Researcher: The binder covers a surface of the bacterial putative N-acetyltransferase YjaB where helices, strands and loops present a mix of hydrophobic and charged side chains.

The target sequence is: MKVDIRQYKVSDLEGVLGSWEVATRLAHPFMTDEFIAQERKNVAEIYMPNTDTWVAELKGEIKGFIALMGNEVGAIFLQPTCHGQGIGKALMDKAQAIHGNLEVEVFKVNNLGRNFYSKYGFEQLEEKLHEPTGQQVLRLKFTANKARL

The starting minibinder, 74 residues long, is: NEEEERILRDFSRRFRSMIRAMREYGIDERILRFLRRQFREVSRRFRENGNERELEEFLIEVLKYFYRKRGIFF

Predicted structure:
């Protein structure tokens, strides 16, 4: 697979929003339509303008992205048709190359996300209640250089 | 100077959007006033030295604060 990992540009916004919504509904079925609509507005107006975001592009289409807030992964998304092709790892490798150590939060019930982070080498730091959804959230950490020793 | 004003207008717009979102979420007004004071100080330093990185780092920390208060993963 020959995918290009490049920086997000504002012309990508609608593709990112559409892909984000599909992924969010799949991964977080407990979220209401109202909550998703509000978060879509936040993604467009708050998160995307203020994150260091990298996209995975194949044949002119955005197949996935990773949004960074310093060393914290705010989101990683991969279209389902691209699963099993190493694109998620390629996006996370970019983040790790930039920052070394990484942190992320994932809903406890999001098995797909948790499995991805575990296989990449993230470890759990804590568990807490996410008040707006009533769901449990895990905070995870990736420690650079630990696996190299 | 005109380039610096354009940059500062962009950062100001982004910051105001964050403040609005935080207020709508119910973040304590004392915290919002503190953040506005800090943004004014960072903006003043930017006008003096052109250090855009400091503005960006400030906005990232504000974004992280809001993200962690909500616990949202977009």
């Amino acid at each position: 697979m020959k995918v290009d990992i490049r920086q997000y540009k504002v012309s990508d916004l609608e593709g990112v929003l559409g892909s984000w919504e599909v992924a969010t509904r799949l991964a977080h079925p407990f979220m209401t339509d109202e909550f998703i609509a509000q978060e879509r507005k936040n993604v467009a107006e708050i998160y995307m303008p203020n994150t260091d975001t990298w996209v995975a592009e194949l044949k002119g289409e955005i197949k996935g992205f990773i949004a960074l807030m310093g060393n914290e992964v705010g989101a990683i998304f991969l279209q389902p048709t691209c699963h099993g092709q190493g694109i998620g790892k390629a996006l996370m490798d970019k983040a790790q190359a930039i920052h070394g150590n990484l942190e992320v939060e994932v809903f406890k019930v999001n098995n797909l996300g948790r499995n991805f982070y575990s296989k990449y080498g993230f470890e759990q730091l804590e568990e807490k209640l996410h008040e707006p959804t009533g769901q449990q959230v895990l905070r995870l950490k990736f420690t650079a250089n630990k696996a190299r020793l | 100077n005109e380039e610096e004003e354009r940059i500062l207008r962009d950062f100001s717009r982004r910051f105001r959007s964050m403040i609005r979102a935080m207020r709508e979420y119910g973040i304590d007004e004392r915290i919002l006033r503190f953040l506005r004071r800090q943004f004014r100080e960072v903006s003043r330093r930017f006008r003096e030295n052109g250090n855009e990185r400091e503005l960006e780092e400030f906005l990232i920390e504000v974004l992280k604060y809001f993200y962690r208060k909500r616990g949202i993963f977009f």

How do they meet?

Modeller: Binder helices 1 and 3 lie against the target around I46, N50 and M69, and a short loop forms a tail that reaches further across. All structures and binding outcomes here are predictions, with no measurements behind them.

Researcher: The first step is S17F, in helix 1, where the serine only grazes target I46. Is affinity likely to rise or fall?

Modeller: Likely neither, so the start remains the running best. The phenylalanine also just brushes I46, apparently finding little to pack against.

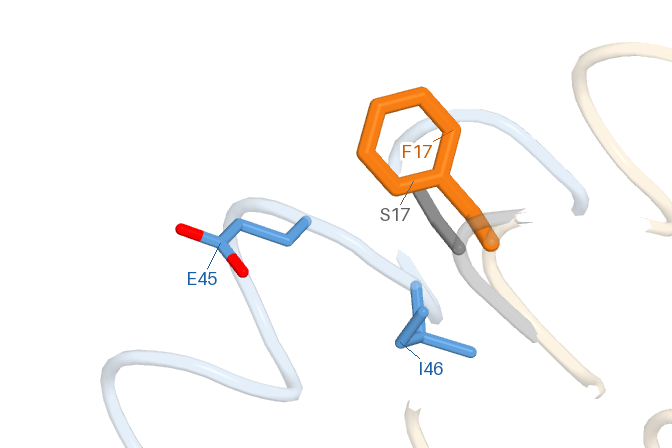
S17F beside target E45 and I46, with the old side chain gray, the new one orange and target residues blue. Throughout, dashed lines are the polar contacts of just the one model drawn; the discussion ignores those that don't recur across predictions.

Researcher: In the tail, F73 rests on target E105, V106, F107 and V137. F73W would impair recognition. True?

Modeller: Not true; predicted recognition stays steady, and F73 is kept. The tryptophan moves to a pocket of target Y47, F65, A67, G74 and A75, hydrogen-bonding to the G74 backbone. Binder I72 loses its packing against target F35 and E39, which may offset any gain.

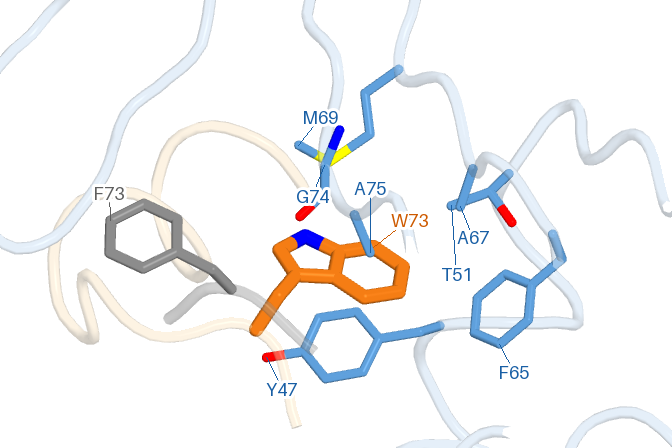
F73W with target Y47, F65, A67, G74 and A75.

Researcher: K64, in helix 3, lies against target M69. Is K64I worse at binding than the running best?

Modeller: No, they're predicted to be comparable, so K64 stays. Isoleucine also meets M69, suggesting that either side chain supplies enough hydrocarbon for this contact.

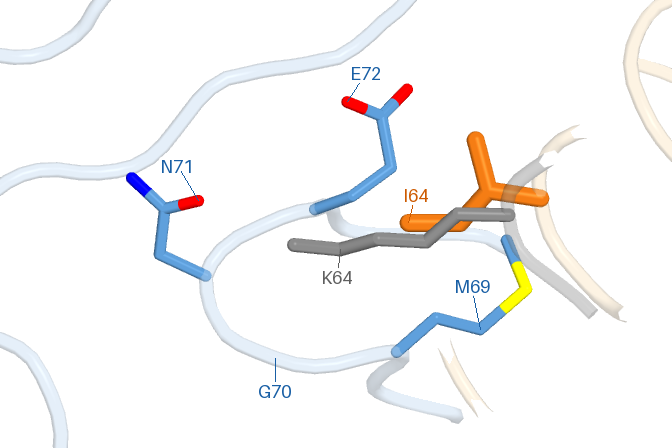
K64I near target M69 and E72.

Researcher: Binder I72, in the tail, sits against target F35 and E39. Assess whether I72G gains or loses affinity.

Modeller: It is likely to gain a great deal, and it becomes the running best. Glycine only skims the target, but the tail rearranges. Binder F73 now occupies the pocket by target V43, Y47 and F65, with a backbone hydrogen bond to target W20, while binder F74 shifts onto target E105 and F107. Glycine takes little room and allows unusual backbone angles, which probably lets its neighbours settle this way.

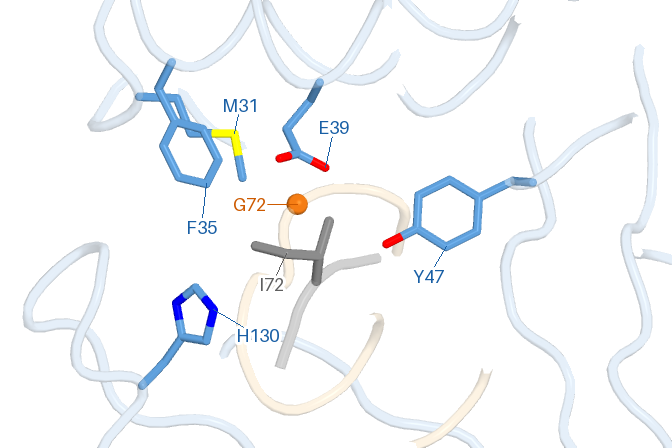
I72G with target M31, F35, E39 and H130.

Researcher: With F73 now in that pocket, also touching target A67, G74 and A75, F73W would impair recognition. True?

Modeller: True, recognition is predicted to suffer, so the replacement is dropped. Tryptophan keeps most pocket contacts, but binder F74 leaves target E105, F107 and V137 for A75 and F77. In this rearranged tail, the larger ring seems to fit at its neighbour's expense.

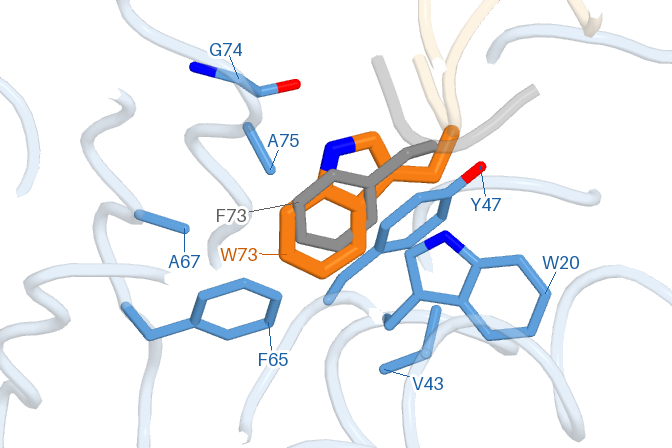
F73W among target W20, V43, Y47 and F65.

Researcher: The binder's Q38, in helix 2, has no lasting contact with the target. Does Q38R bind worse than the running best?

Modeller: Yes, it is predicted to be worse, and the glutamine stays. Arginine makes no stable contact either, so the interface doesn't explain the loss.

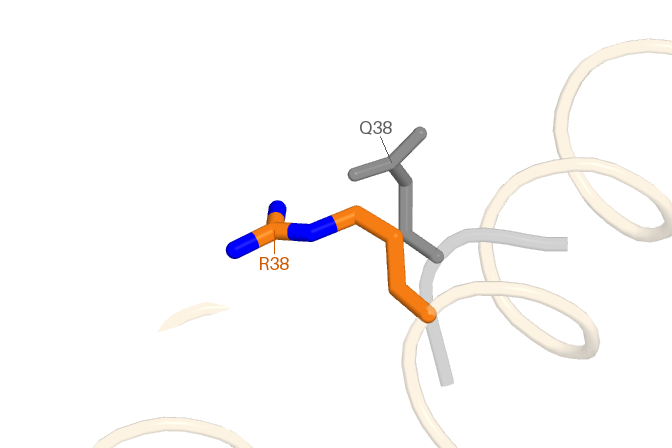
Q38R on the binder, with no target residue near enough to draw.

Researcher: Binder G72 lightly brushes target W20, T24, M31, F35, E39 and H130. Is G72H likely to gain or lose affinity?

Modeller: Likely to lose it, so glycine is retained. Histidine settles against target E105, F107 and H130, while binder R70 loses its packing with target F35 and E39 and its backbone hydrogen bond to H130. A side chain here probably forces the surrounding backbone to shift.

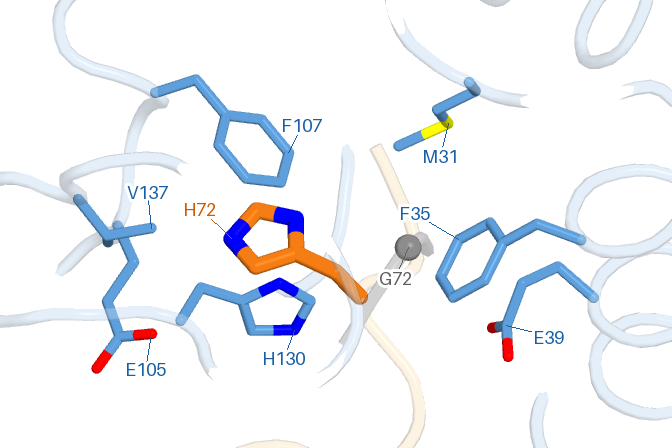
G72H with target F35, E39, E105, F107 and H130.

Researcher: F73Q removes the ring that fills the pocket around target Y47 and F65. It would impair recognition. True?

Modeller: Not true; computed recognition is about level, and F73 stays. Glutamine makes only glancing contacts, including target H28 and F107. However, binder F74 takes over the backbone hydrogen bond to target W20, and binder Y67 bonds to the backbone of target V73. Such adjustments may compensate for the missing ring.

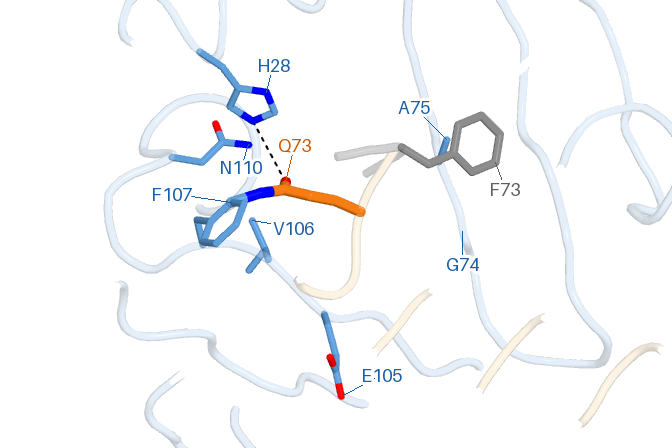
F73Q near target H28, G74, E105 and F107.

Researcher: E24, in helix 1, just reaches target K41. Is E24R a worse binder than the running best?

Modeller: No, the predictions are comparable, and E24 remains. Arginine grazes target N42 instead. The position seems too peripheral for a charge reversal to matter.

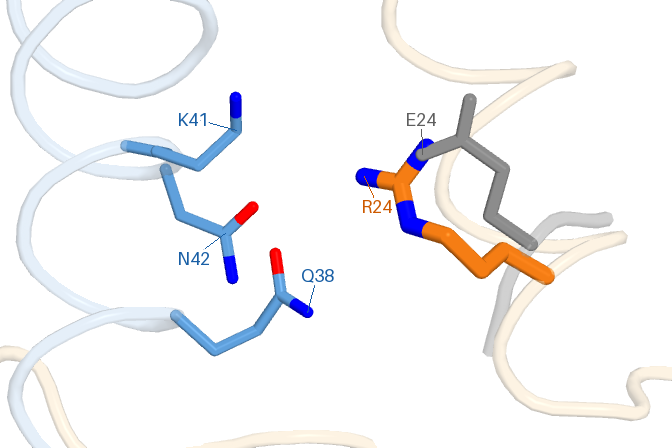
E24R beside target Q38, K41 and N42.

Researcher: The binder's terminal F74 lies on target E105, V106, F107 and V137. Assess whether F74K gains or loses affinity.

Modeller: It likely gains, and it joins I72G in the running best. Lysine still lies along E105 and F107 and adds a salt bridge to E105, as does binder R68. Two backbone hydrogen bonds are lost and another forms, but pairing positive charges with that glutamate plausibly accounts for the improvement.

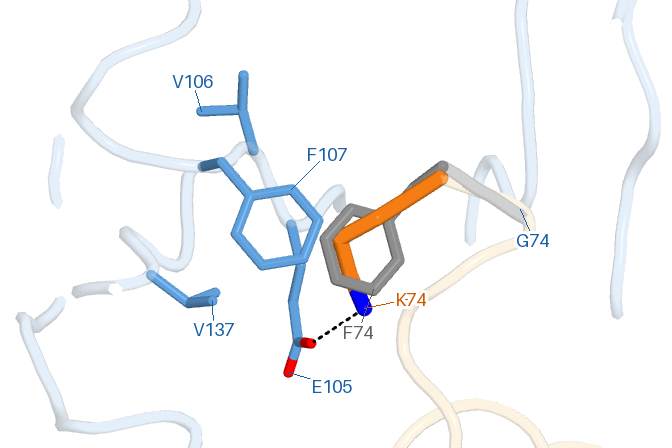
F74K with target E105, V106, F107 and V137.

Researcher: Alongside K74, binder F73 contacts target V43, Y47, F65, A67, G74 and A75. In this setting, F73W would impair recognition. True?

Modeller: True, and the predicted loss is large, so F73 is kept. Tryptophan adds contacts with target W20 and M48, but binder Y67 loses its packing with target Y47 and its hydrogen bond to the target G74 backbone. Each time, this bulky ring appears to dislodge another part of the binder.

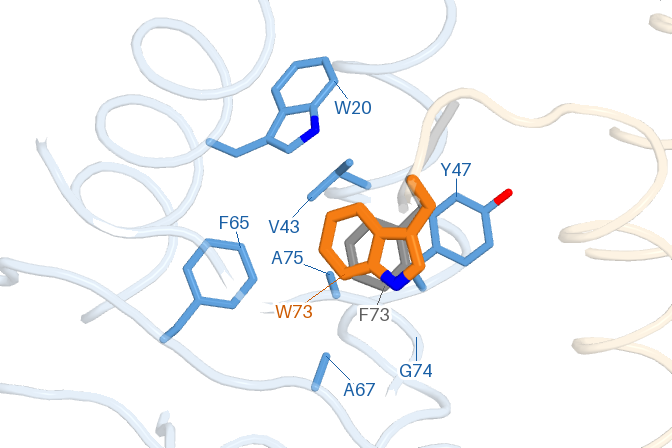
F73W surrounded by target W20, Y47, F65 and G74.

Researcher: K69, in helix 3, makes a backbone hydrogen bond to target H130. Is K69E worse at binding?

Modeller: No, modelled binding is similar, and K69 stays. Glutamate only skims target H130 and P132, so neither that bond nor the positive charge looks essential.

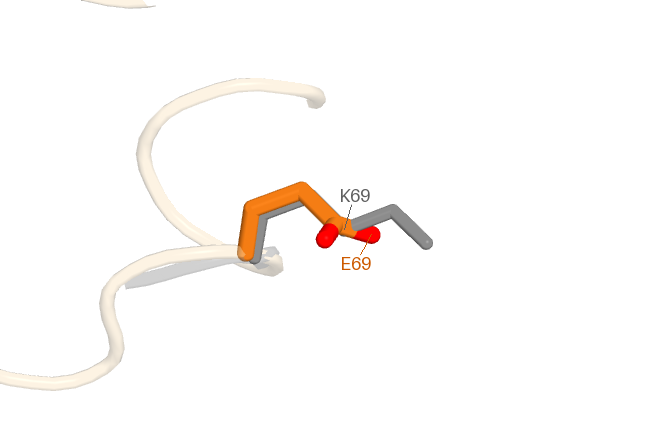
K69E, with no target residue close enough to show.

Researcher: E52, also in helix 3, makes no consistent target contact. Would E52S gain or lose affinity?

Modeller: Neither; affinity probably holds, and the running best is unchanged. Serine stays off the target too. Binder M18 trades target N50 for I46, apparently an even exchange.

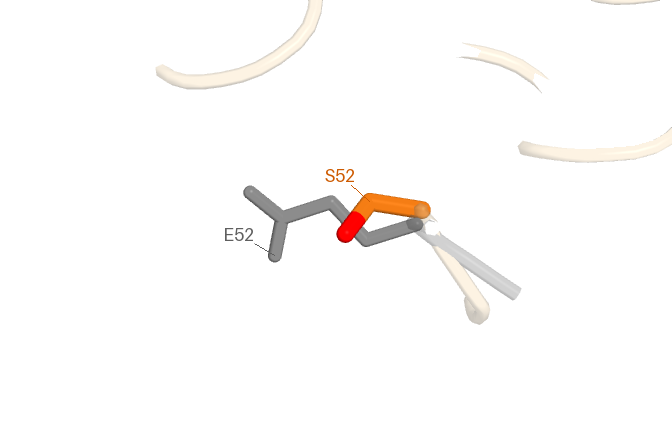
E52S, with no target residue within drawing range.

Researcher: Binder K74 rests on target F107 and forms a salt bridge with E105. K74Y would impair recognition. True?

Modeller: True, predicted recognition falls sharply, so lysine remains. Tyrosine has only faint contacts with target H28, I76, F77 and V106. Both salt bridges to E105 disappear, and binder F66 and F73 lose some packing. The lysine's charge probably helps hold the whole tail in place.

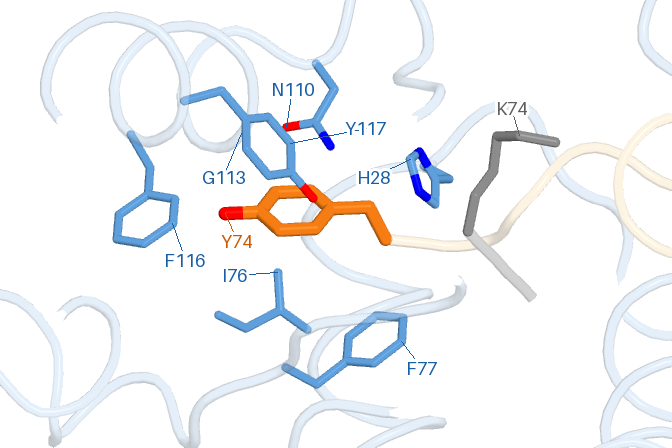
K74Y near target H28, I76 and F77.

Researcher: Binder S17 still just brushes target I46. Does S17R bind worse than the running best?

Modeller: No, they're expected to be comparable, and serine is kept. Arginine grazes target E45 and I46 without forming a salt bridge. Like phenylalanine, it seems to engage too little to help.

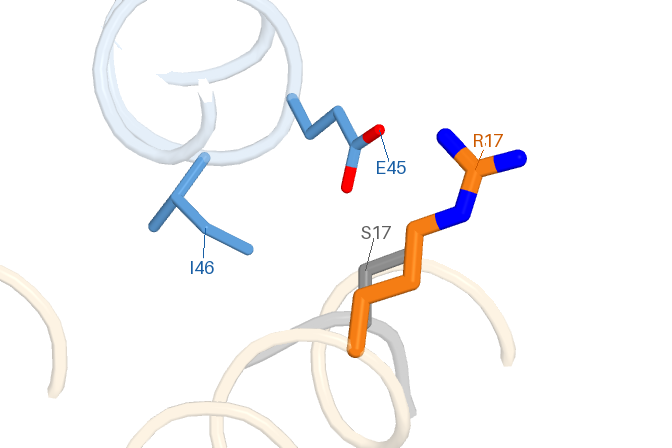
S17R beside target E45 and I46.

Researcher: Binder G72 is in light contact with target W20, T24, M31, F35 and E39. Assess whether G72K gains or loses affinity.

Modeller: It is likely to lose a lot, and it is discarded. Lysine leans on target F35, while binder R68 loses its salt bridge to target E105 and binder F73 loses contact with target A67. Isoleucine, histidine and lysine all trail glycine despite their different chemistry, which points to a need for space or backbone freedom.

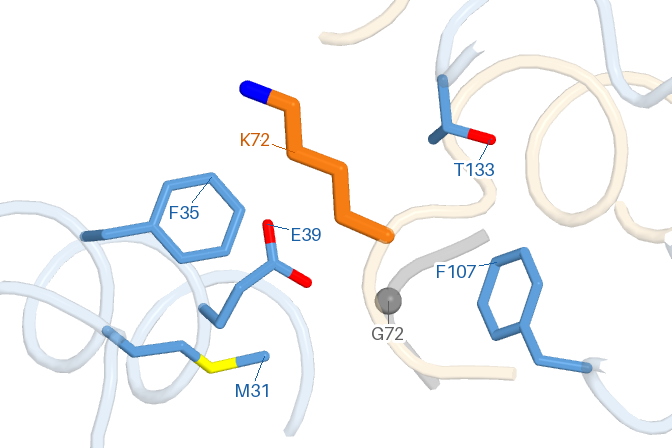
G72K with target M31, F35 and E39.

Researcher: R14, in helix 1, lies against target N50 and hydrogen-bonds to it. R14V would impair recognition. True?

Modeller: True, and severely so in the prediction, so R14 stays. Valine hardly reaches N50, and its short, nonpolar side chain cannot replace the hydrogen bond. The arginine probably anchors helix 1, and valine's poorer fit in helices may add to the cost.

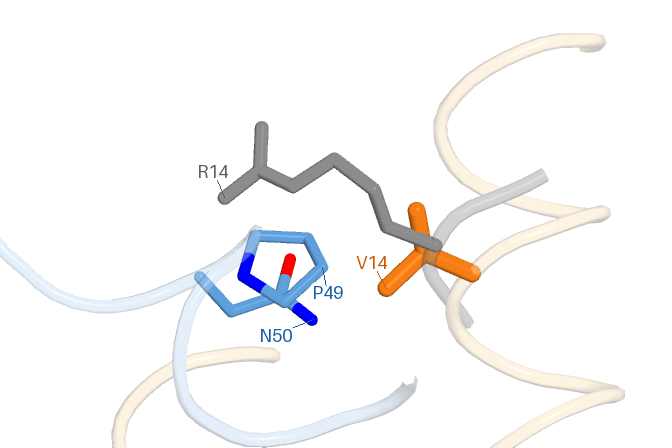
R14V beside target P49 and N50.

Researcher: I60, in helix 3, presses against target M69. Is I60L worse at binding than the running best?

Modeller: No, computed binding is comparable, and I60 is retained. Leucine covers M69 too, so the branching of the side chain seems unimportant.

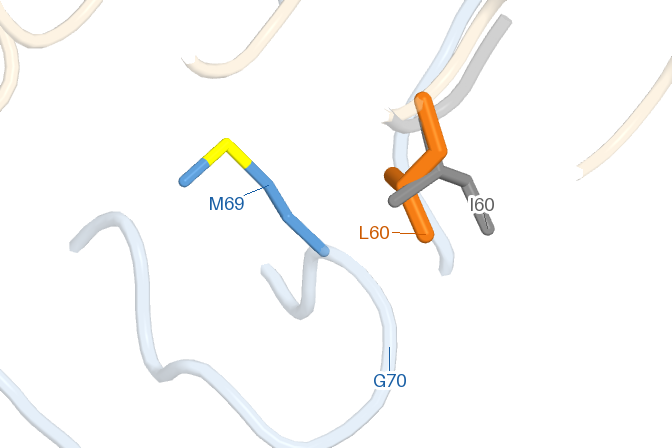
I60L next to target M69 and G70.

Researcher: At that same contact with target M69, is I60M likely to gain or lose affinity?

Modeller: Likely neither, so isoleucine stays. Methionine keeps the contact, binder L63 picks up target I46, and binder K64 hydrogen-bonds to the M69 backbone, with no clear benefit. Hydrophobic side chains of about this size appear interchangeable here.

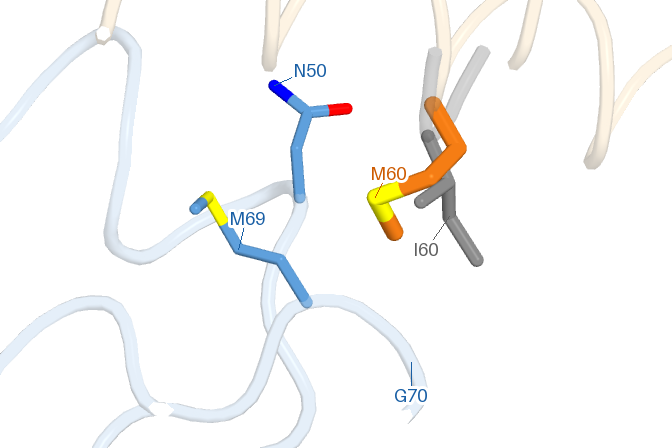
I60M with target N50, M69 and G70.

Researcher: Which design is the best overall?

Modeller: The one carrying I72G and F74K. It is predicted to bind far better than the start, and its interface is modelled with confidence.

Its sequence is: NEEEERILRDFSRRFRSMIRAMREYGIDERILRFLRRQFREVSRRFRENGNERELEEFLIEVLKYFYRKRGGFK

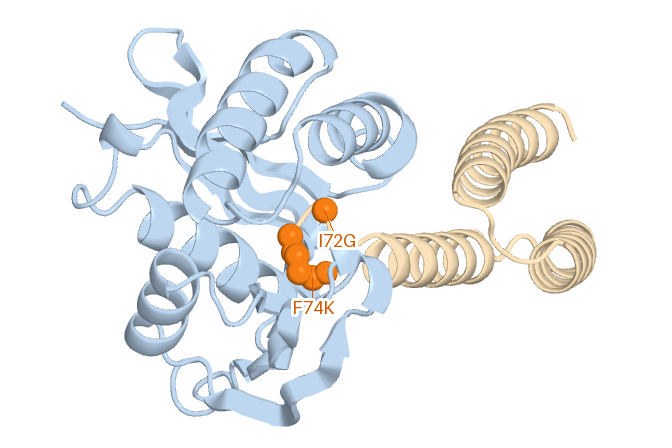
The final complex, with the target pale blue, the binder pale orange and the side chains changed from the start as orange spheres.

Researcher: What does this target want from a binder?

Modeller: In the tail, the predictions favor glycine at 72, phenylalanine at 73 in the pocket by target Y47 and F65, and lysine at 74 to pair with target E105. Glutamine at 73 is tolerated, though that step comes before K74 is in place. On the helices, they favor R14 for its hydrogen bond to target N50 and a medium-sized hydrophobic residue at 60 against target M69.

In the final model, binder L63, F66 and Y67 also cover target Y47, binder R68 pairs with target E72 and E105, and binder R70 pairs with target E39, although no step tests those positions.

The predictions disfavor bulky side chains at binder position 72, tryptophan at 73 once glycine precedes it, an aromatic ring in place of K74, valine at 14 and, for no evident reason, arginine at 38. The replacements at 17, 24, 52, 64 and 69 make little difference. Above all, they favor tail residues that let their neighbours sit well, even when those residues touch little of the target themselves.